Biochemist: The target is a DUF309 domain-containing protein from Macrococcus canis: MKTIIAEYVYYFEYLRDYFECHELLEESWKNKAEFTKQDFEVGLILLATGQYHMRRGNVAGGQRSLLKAERILKHYIDSHYEHLIDIRRLISDIDMLINSSVYFPITLPVSSEIRTLLSDKDPKNSADVDENIIHKHLKRDRSEVLLARHNALYNKKPVNESPYDSHHRNKD

The starting minibinder is: NEEEKEMVNFWTWEDFEEDIEKIRDGKLYNEPPSEKEIRRNIKEAEVVAKYFKRRGNTEGYNQVLKQIEEDKKKLQ

Structure prediction before any mutation:
Amino acid sequence: MKTIIAEYVYYFEYLRDYFECHELLEESWKNKAEFTKQDFEVGLILLATGQYHMRRGNVAGGQRSLLKAERILKHYIDSHYEHLIDIRRLISDIDMLINSSVYFPITLPVSSEIRTLLSDKDPKNSADVDENIIHKHLKRDRSEVLLARHNALYNKKPVNESPYDSHHRNKD
Amino acid sequence: NEEEKEMVNFWTWEDFEEDIEKIRDGKLYNEPPSEKEIRRNIKEAEVVAKYFKRRGNTEGYNQVLKQIEEDKKKLQ
């Protein structure tokens, strides 16, 4: 759990890559022998999903995802996850995000142990967020989708299977 | 908090999977939302409106109500 949380913090806080945040934890969450939508990982997935939407201007979708994240995370206030992240402070930050109705980046209230795992990372990589990260879902999938549509319209042939592993995993 | 419980009660496994797949699957991203999606978004937005009302955020409340009305027009 510590390693996965540290990696989430790296994408969320240093790179501002919310798309990778939700991909990372969704994979970890679905690989559990038993997983539910009430799991701690789902709270963090929805936090990243909310920030992704907020930054893209989908405020309504962002607020819905952030409120779901807050509701799940409240179940863990007195859990062992408190030694990794200050959940009460995180809920307060989510509340401020919802009520502001605008996107702003936040710093995650993680323990010094998690910060130690990140000590060899270069924070300057999080200073500039390019359009490729903000719209990452479109860039990864859209090129293959557009090529498939072009081939279907002009050649009347079925498109072969996608080479992307994430598309294969999503269809499970 | 009853509003938070209501949000969880409206959120099914199918709705959760759809939220996640919308981010991931670009093949469906350019299509307008289905009637089912619009109805779900309205129900969830009503919970967000109650959240704003309880906290005294009149601006957020009115913004969400406006968005609900815009989504309802899409169903007509």

Structural biologist: All structures and outcomes here are computed predictions, with nothing measured in a lab.

Biochemist: Is binding lower or higher after changing the binder's tryptophan 13 to leucine and isoleucine 20 to leucine?

Structural biologist: Higher, by prediction, so both edits carry forward. In helix 2, Leu13 still rests against target Trp29 but gives up Phe35 and Thr36, while Leu20 keeps isoleucine's contacts with target His22 and Glu26. The binder shifts, bringing its Phe16 against target Leu46 and its Glu17 away from target Glu26. Less charge repulsion may help, though neither edit can be credited alone.

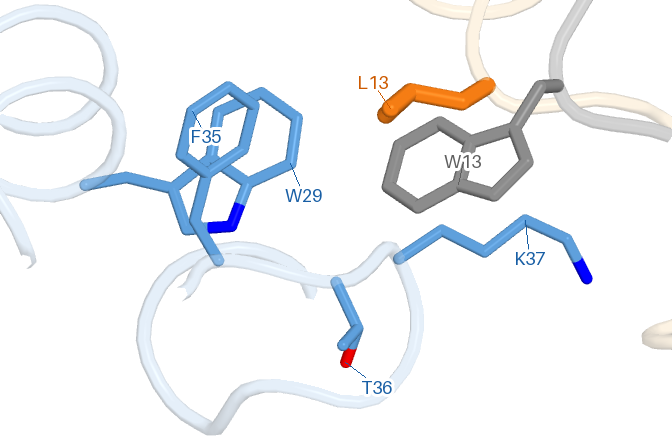
Tryptophan 13 (gray) to leucine (orange), with target Trp29, Phe35 and Thr36 in blue. In every panel, a dashed line is a polar contact in that particular model; a bond that most other predictions lack is treated as absent in the text.

Biochemist: Are tryptophan 11 to phenylalanine and isoleucine 23 to valine likely to harm binding?

Structural biologist: No, they are predicted to be neutral, and neither is kept. Loop residue 11 retains target Lys68 and its backbone hydrogen bond to Lys37, but loses Leu46. In helix 2, Val23 still meets target Phe19 and His22. Somewhat smaller hydrophobic side chains seem tolerated.

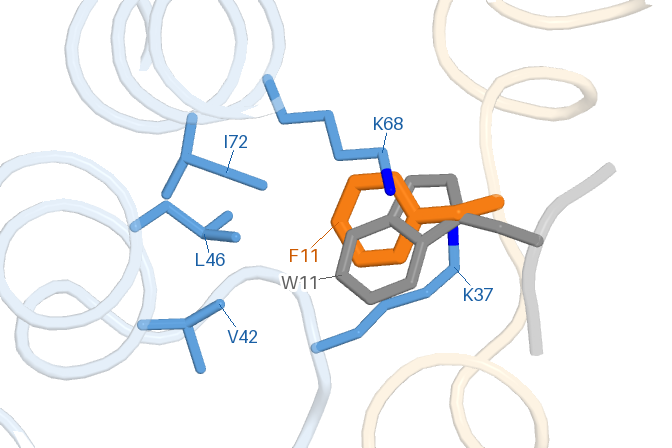
Tryptophan 11 to phenylalanine, with target Lys37, Leu46 and Lys68.

Biochemist: Do phenylalanine 16 to tryptophan and glutamate 17 to isoleucine weaken or strengthen the grip?

Structural biologist: They greatly weaken the predicted grip. Phe16, in helix 2, nestles among target Trp29, Val42, Ile45 and Leu46, and tryptophan loses Ile45. Ile17 still touches target Lys30 but cannot form glutamate's salt bridge. A poorer ring fit, the missing charge or both could be responsible.

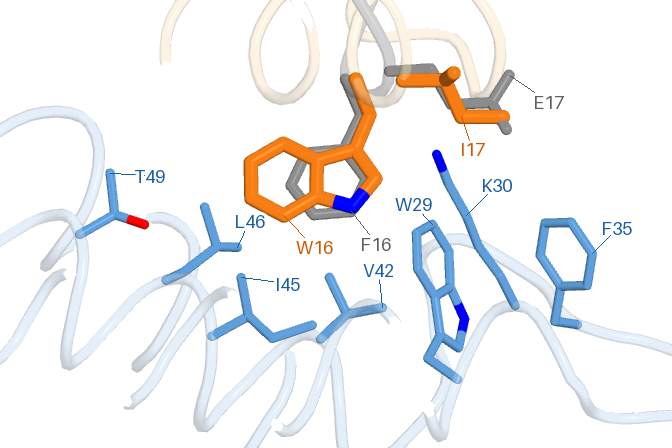
Phenylalanine 16 to tryptophan and glutamate 17 to isoleucine, with target Trp29, Lys30 and Ile45.

Biochemist: Isoleucine 23 to valine with phenylalanine 52 to leucine: keep or toss?

Structural biologist: Either, as predicted binding is about the same; the best design so far stands. Val23 again holds target Phe19 and His22. In helix 3, Leu52 keeps target Ile98 but loses Gln63 and Asn99, while binder Tyr51 trades a hydrogen bond to target Asn99 for one to Glu70.

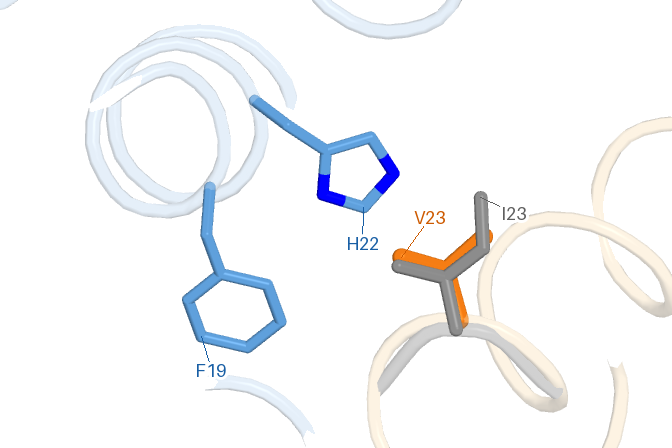
Isoleucine 23 to valine near target Phe19 and His22, with the old binder overlaid on the new pose.

Biochemist: Should the variant with tyrosine 51 to arginine and asparagine 57 to glutamate bind worse than the best design so far?

Structural biologist: Yes, far worse in the prediction. Tyr51 lies against target Leu67 and Ile98 and hydrogen bonds to Asp95 and Asn99; the binder's loop residue Asn57 also bonds to that asparagine. The variant docks differently, with Arg51 near target Asp39 and Glu57 at target His80. The original patch may suit uncharged residues better.

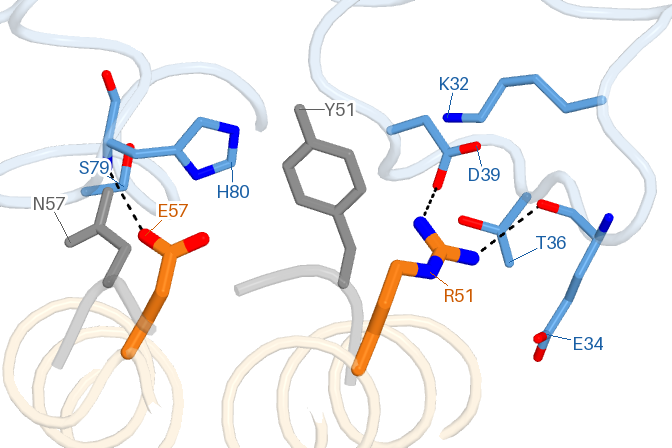
Tyrosine 51 to arginine and asparagine 57 to glutamate near target Asp39 and His80, with the old binder overlaid on the new pose.

Biochemist: Do tyrosine 29 to glutamate and valine 48 to arginine tend to improve or spoil binding?

Structural biologist: They are expected to spoil it badly. The binder's loop residue Tyr29 leans on target Tyr52 and Asn58, and Val48, in helix 3, on target Gln63, Arg64 and Leu67. The variant cannot be placed reliably, so repulsion between the arginines is only a guess.

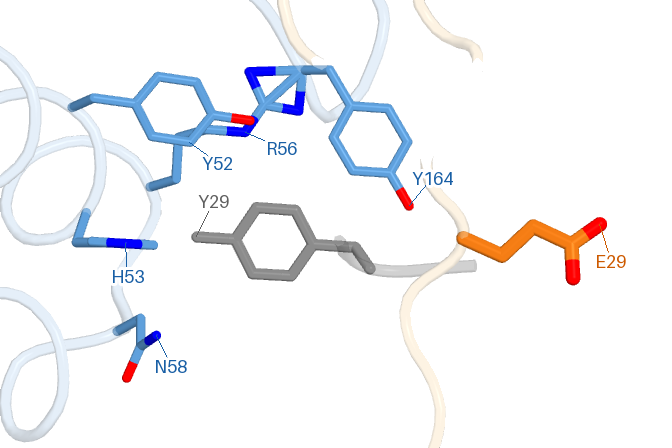
Tyrosine 29 to glutamate, overlaid on the earlier pose, with target Tyr52, His53 and Asn58.

Biochemist: Is binding lower or higher after phenylalanine 16 to serine and leucine 28 to histidine?

Structural biologist: Predicted binding is much lower, with no dependable pose. Loop residue Leu28 only grazes target His53, whereas Phe16 covers a hydrophobic patch. Small, polar serine probably leaves that patch bare, although histidine may contribute too.

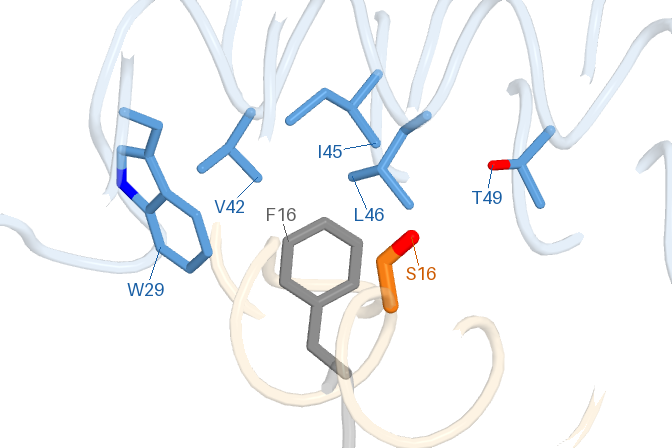
Phenylalanine 16 to serine, overlaid on the earlier pose, with target Trp29, Val42, Ile45 and Leu46.

Biochemist: Is lysine 5 to aspartate likely to be harmful?

Structural biologist: No, it is predicted to be beneficial, and it carries forward. Neither residue touches the target steadily from helix 1, but binder Glu4 gains a backbone hydrogen bond to target Arg71, and binder Trp11 reaches target Ile72. A negative charge plausibly suits this lysine- and arginine-rich stretch of the target.

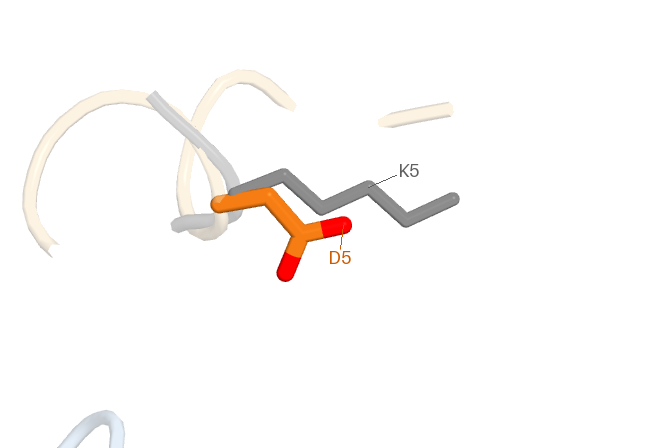
Lysine 5 to aspartate, with the old binder overlaid on the new pose and no target residue close enough to draw.

Biochemist: Do valine 47 to aspartate and asparagine 57 to histidine loosen or tighten the grip?

Structural biologist: They loosen the modelled grip sharply. Like valine, Asp47 in helix 3 only brushes target Leu67 and Arg71. His57 keeps the hydrogen bond to target Asn99's backbone but loses asparagine's second bond to that residue. That loss, or a charge beside the leucine, may be the cost.

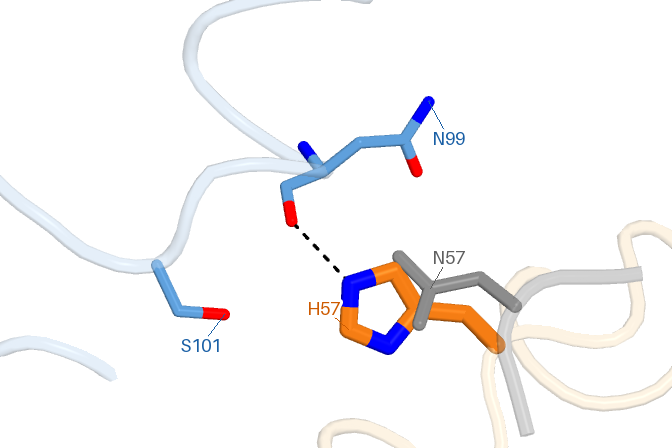
Asparagine 57 to histidine, with target Asn99 and Ser101.

Biochemist: Asparagine 41 to serine with glutamate 44 to histidine: keep or toss?

Structural biologist: Toss; predicted binding worsens greatly, and the placement becomes uncertain. Both original helix 3 residues touch target Arg64, and Glu44 forms salt bridges with it and target Lys68. Mostly neutral histidine presumably cannot replace that pairing.

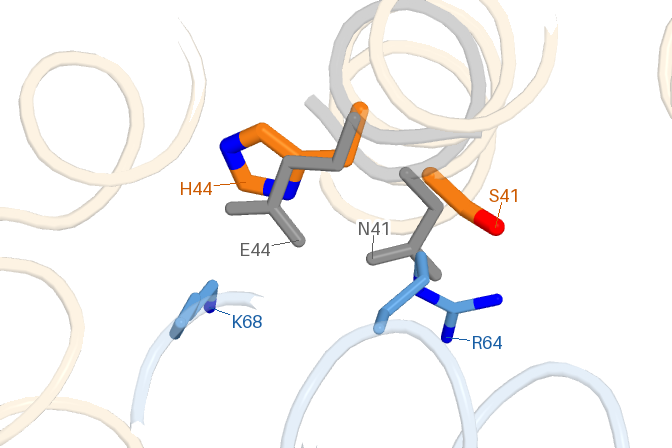
Asparagine 41 to serine and glutamate 44 to histidine, overlaid on the earlier pose, with target Arg64 and Lys68.

Biochemist: Should isoleucine 23 to methionine with leucine 28 to arginine bind worse than the best design so far?

Structural biologist: No, it is expected to bind about the same, and is not adopted. Met23 keeps target Phe19 and His22 and adds Tyr52, while Arg28 loses leucine's contact with target His53. The effects may cancel, or both may be small.

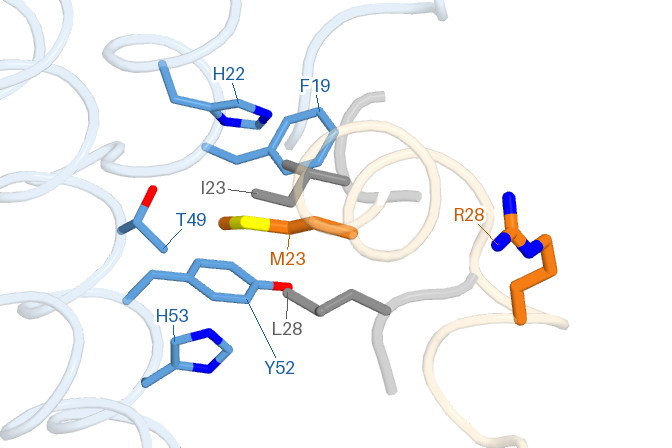
Isoleucine 23 to methionine and leucine 28 to arginine, with target Phe19, His22, Tyr52 and His53.

Biochemist: Does valine 64 to histidine improve or spoil binding?

Structural biologist: Neither, by prediction, so valine stays. From helix 4, valine hardly reaches target Gln63; histidine hydrogen bonds to it and touches Ala60. Those added contacts bring no evident benefit.

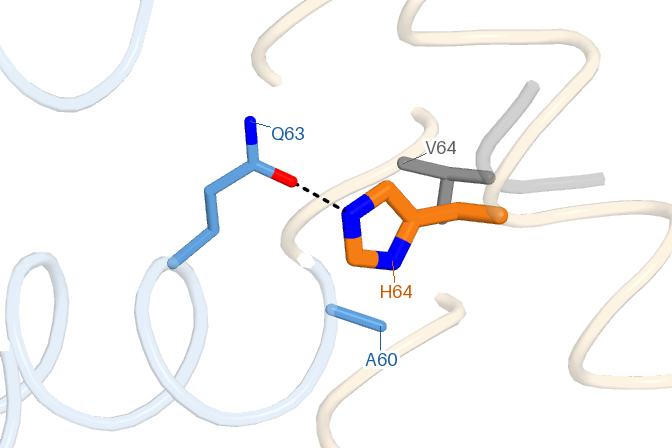
Valine 64 to histidine, with target Ala60 and Gln63.

Biochemist: Is binding lower or higher after aspartate 25 to serine?

Structural biologist: Neither; computed binding is essentially the same, and the edit is dropped. Asp25, in helix 2, only skims target Val145, Ala148 and Arg149, and serine makes no lasting contact, so there seems little to lose.

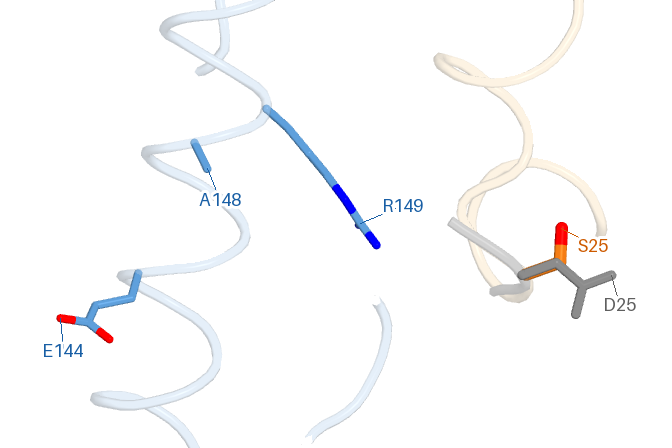
Aspartate 25 to serine, with target Glu144, Ala148 and Arg149.

Biochemist: Are isoleucine 23 to tyrosine and alanine 45 to tyrosine likely to be harmful?

Structural biologist: Yes, very harmful in the prediction. Tyr23 loses isoleucine's hold on target Phe19 and His22. In helix 3, Ala45 scarcely meets target Arg64, whereas Tyr45 leans on target Ala60. The rings may be too bulky for the binder to sit as before.

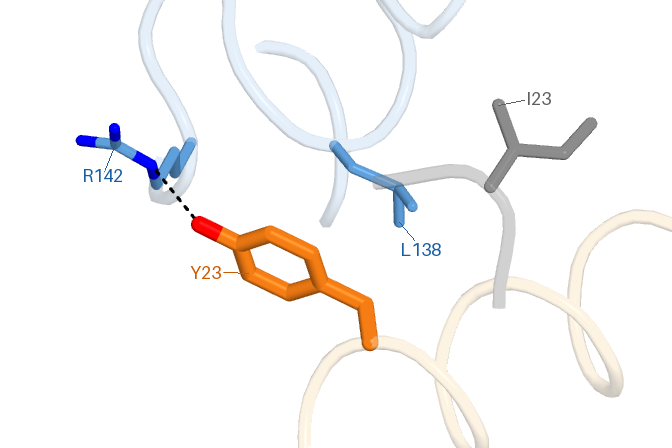
Isoleucine 23 to tyrosine near target Leu138 and Arg142, with the old binder overlaid on the new pose.

Biochemist: Do valine 47 to glutamine and tyrosine 51 to glutamine weaken or strengthen the grip?

Structural biologist: They weaken the predicted grip severely, leaving no trustworthy pose. Val47 has only glancing contacts, so suspicion falls on Tyr51. Glutamine can hydrogen bond, but has no ring to lay against target Leu67 and Ile98.

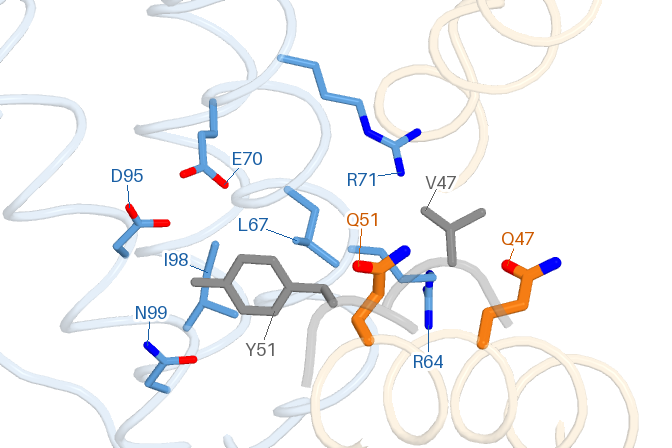
Valine 47 to glutamine and tyrosine 51 to glutamine, with target Leu67, Asp95, Ile98 and Asn99.

Biochemist: Phenylalanine 10 to glycine with aspartate 25 to threonine: keep or toss?

Structural biologist: Keep both; predicted binding improves. Position 10, in helix 1, has no steady target contact before or after, and Thr25 loses aspartate's faint ones. As the pose shifts, binder Glu4 moves its salt bridge from target Lys74 to Arg71, but also nears the like-charged Glu70. The contacts do not clearly explain the gain.

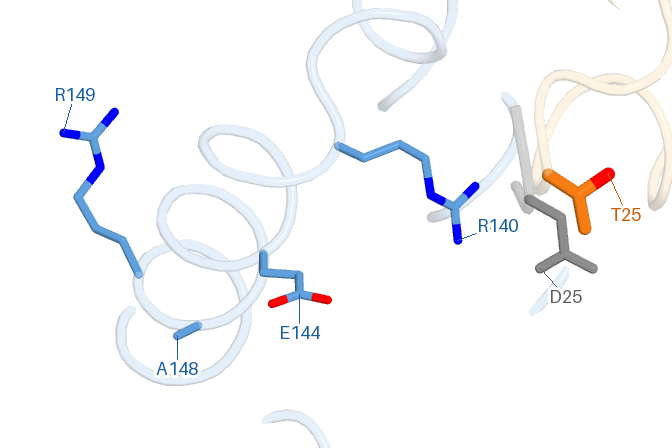
Aspartate 25 to threonine, with target Glu144, Ala148 and Arg149.

Biochemist: Should phenylalanine 16 to methionine with tyrosine 51 to tryptophan bind worse than the best design so far?

Structural biologist: No, about the same by prediction, so neither is taken up. Met16 keeps target Trp29, Val42 and Ile45, though not Leu46. Trp51 loses tyrosine's hydrogen bonds but covers target Leu67, Asp95, Ile98 and Asn99, suggesting that the ring matters more than the hydroxyl.

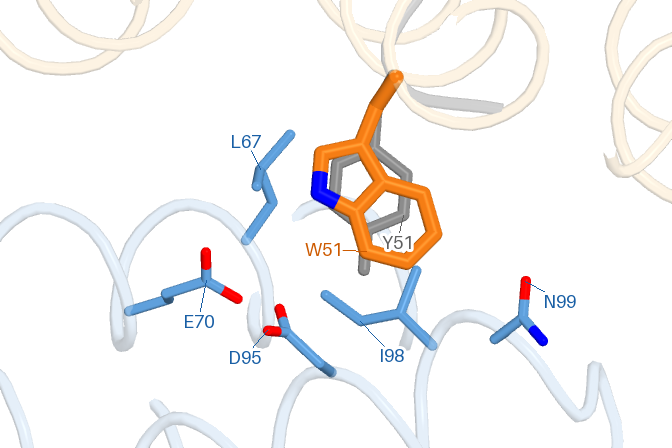
Tyrosine 51 to tryptophan near target Leu67, Asp95, Ile98 and Asn99, with the old binder overlaid on the new pose.

Biochemist: Which design ranks best overall?

Structural biologist: The one combining lysine 5 to aspartate, phenylalanine 10 to glycine, tryptophan 13 to leucine, isoleucine 20 to leucine and aspartate 25 to threonine. Its interface is confidently modelled, and it is predicted to bind far better than the start: NEEEDEMVNGWTLEDFEEDLEKIRTGKLYNEPPSEKEIRRNIKEAEVVAKYFKRRGNTEGYNQVLKQIEEDKKKLQ

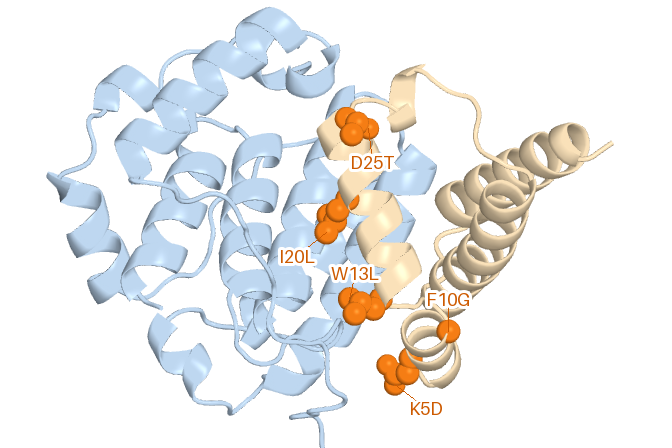
The final complex, with the target pale blue, the binder pale orange and side chains differing from the start as orange spheres.

Biochemist: What does this target want from a binder?

Structural biologist: Most edits come in pairs, so individual roles are inferred. The predictions favor phenylalanine or methionine at binder position 16, against target Trp29, Val42 and Ile45, and an aromatic ring at 51, against target Leu67 and Ile98. They also favor leucines at binder positions 13 and 20, a nonaromatic hydrophobic residue at 23, and asparagine at 57 to hydrogen bond with target Asn99.

Complementary charges surround these contacts: binder Glu44 pairs with target Arg64 and Lys68, binder Glu4 and Asp5 with target Arg71, binder Glu17 with target Lys30, and binder Arg24 with target Glu23 and Glu26.

The predictions disfavor variants that put strongly polar or charged residues at binder positions 16, 47, 48 or 51, replace Asn57, remove the acid at 17 or 44, or introduce tyrosines at 23 and 45 together.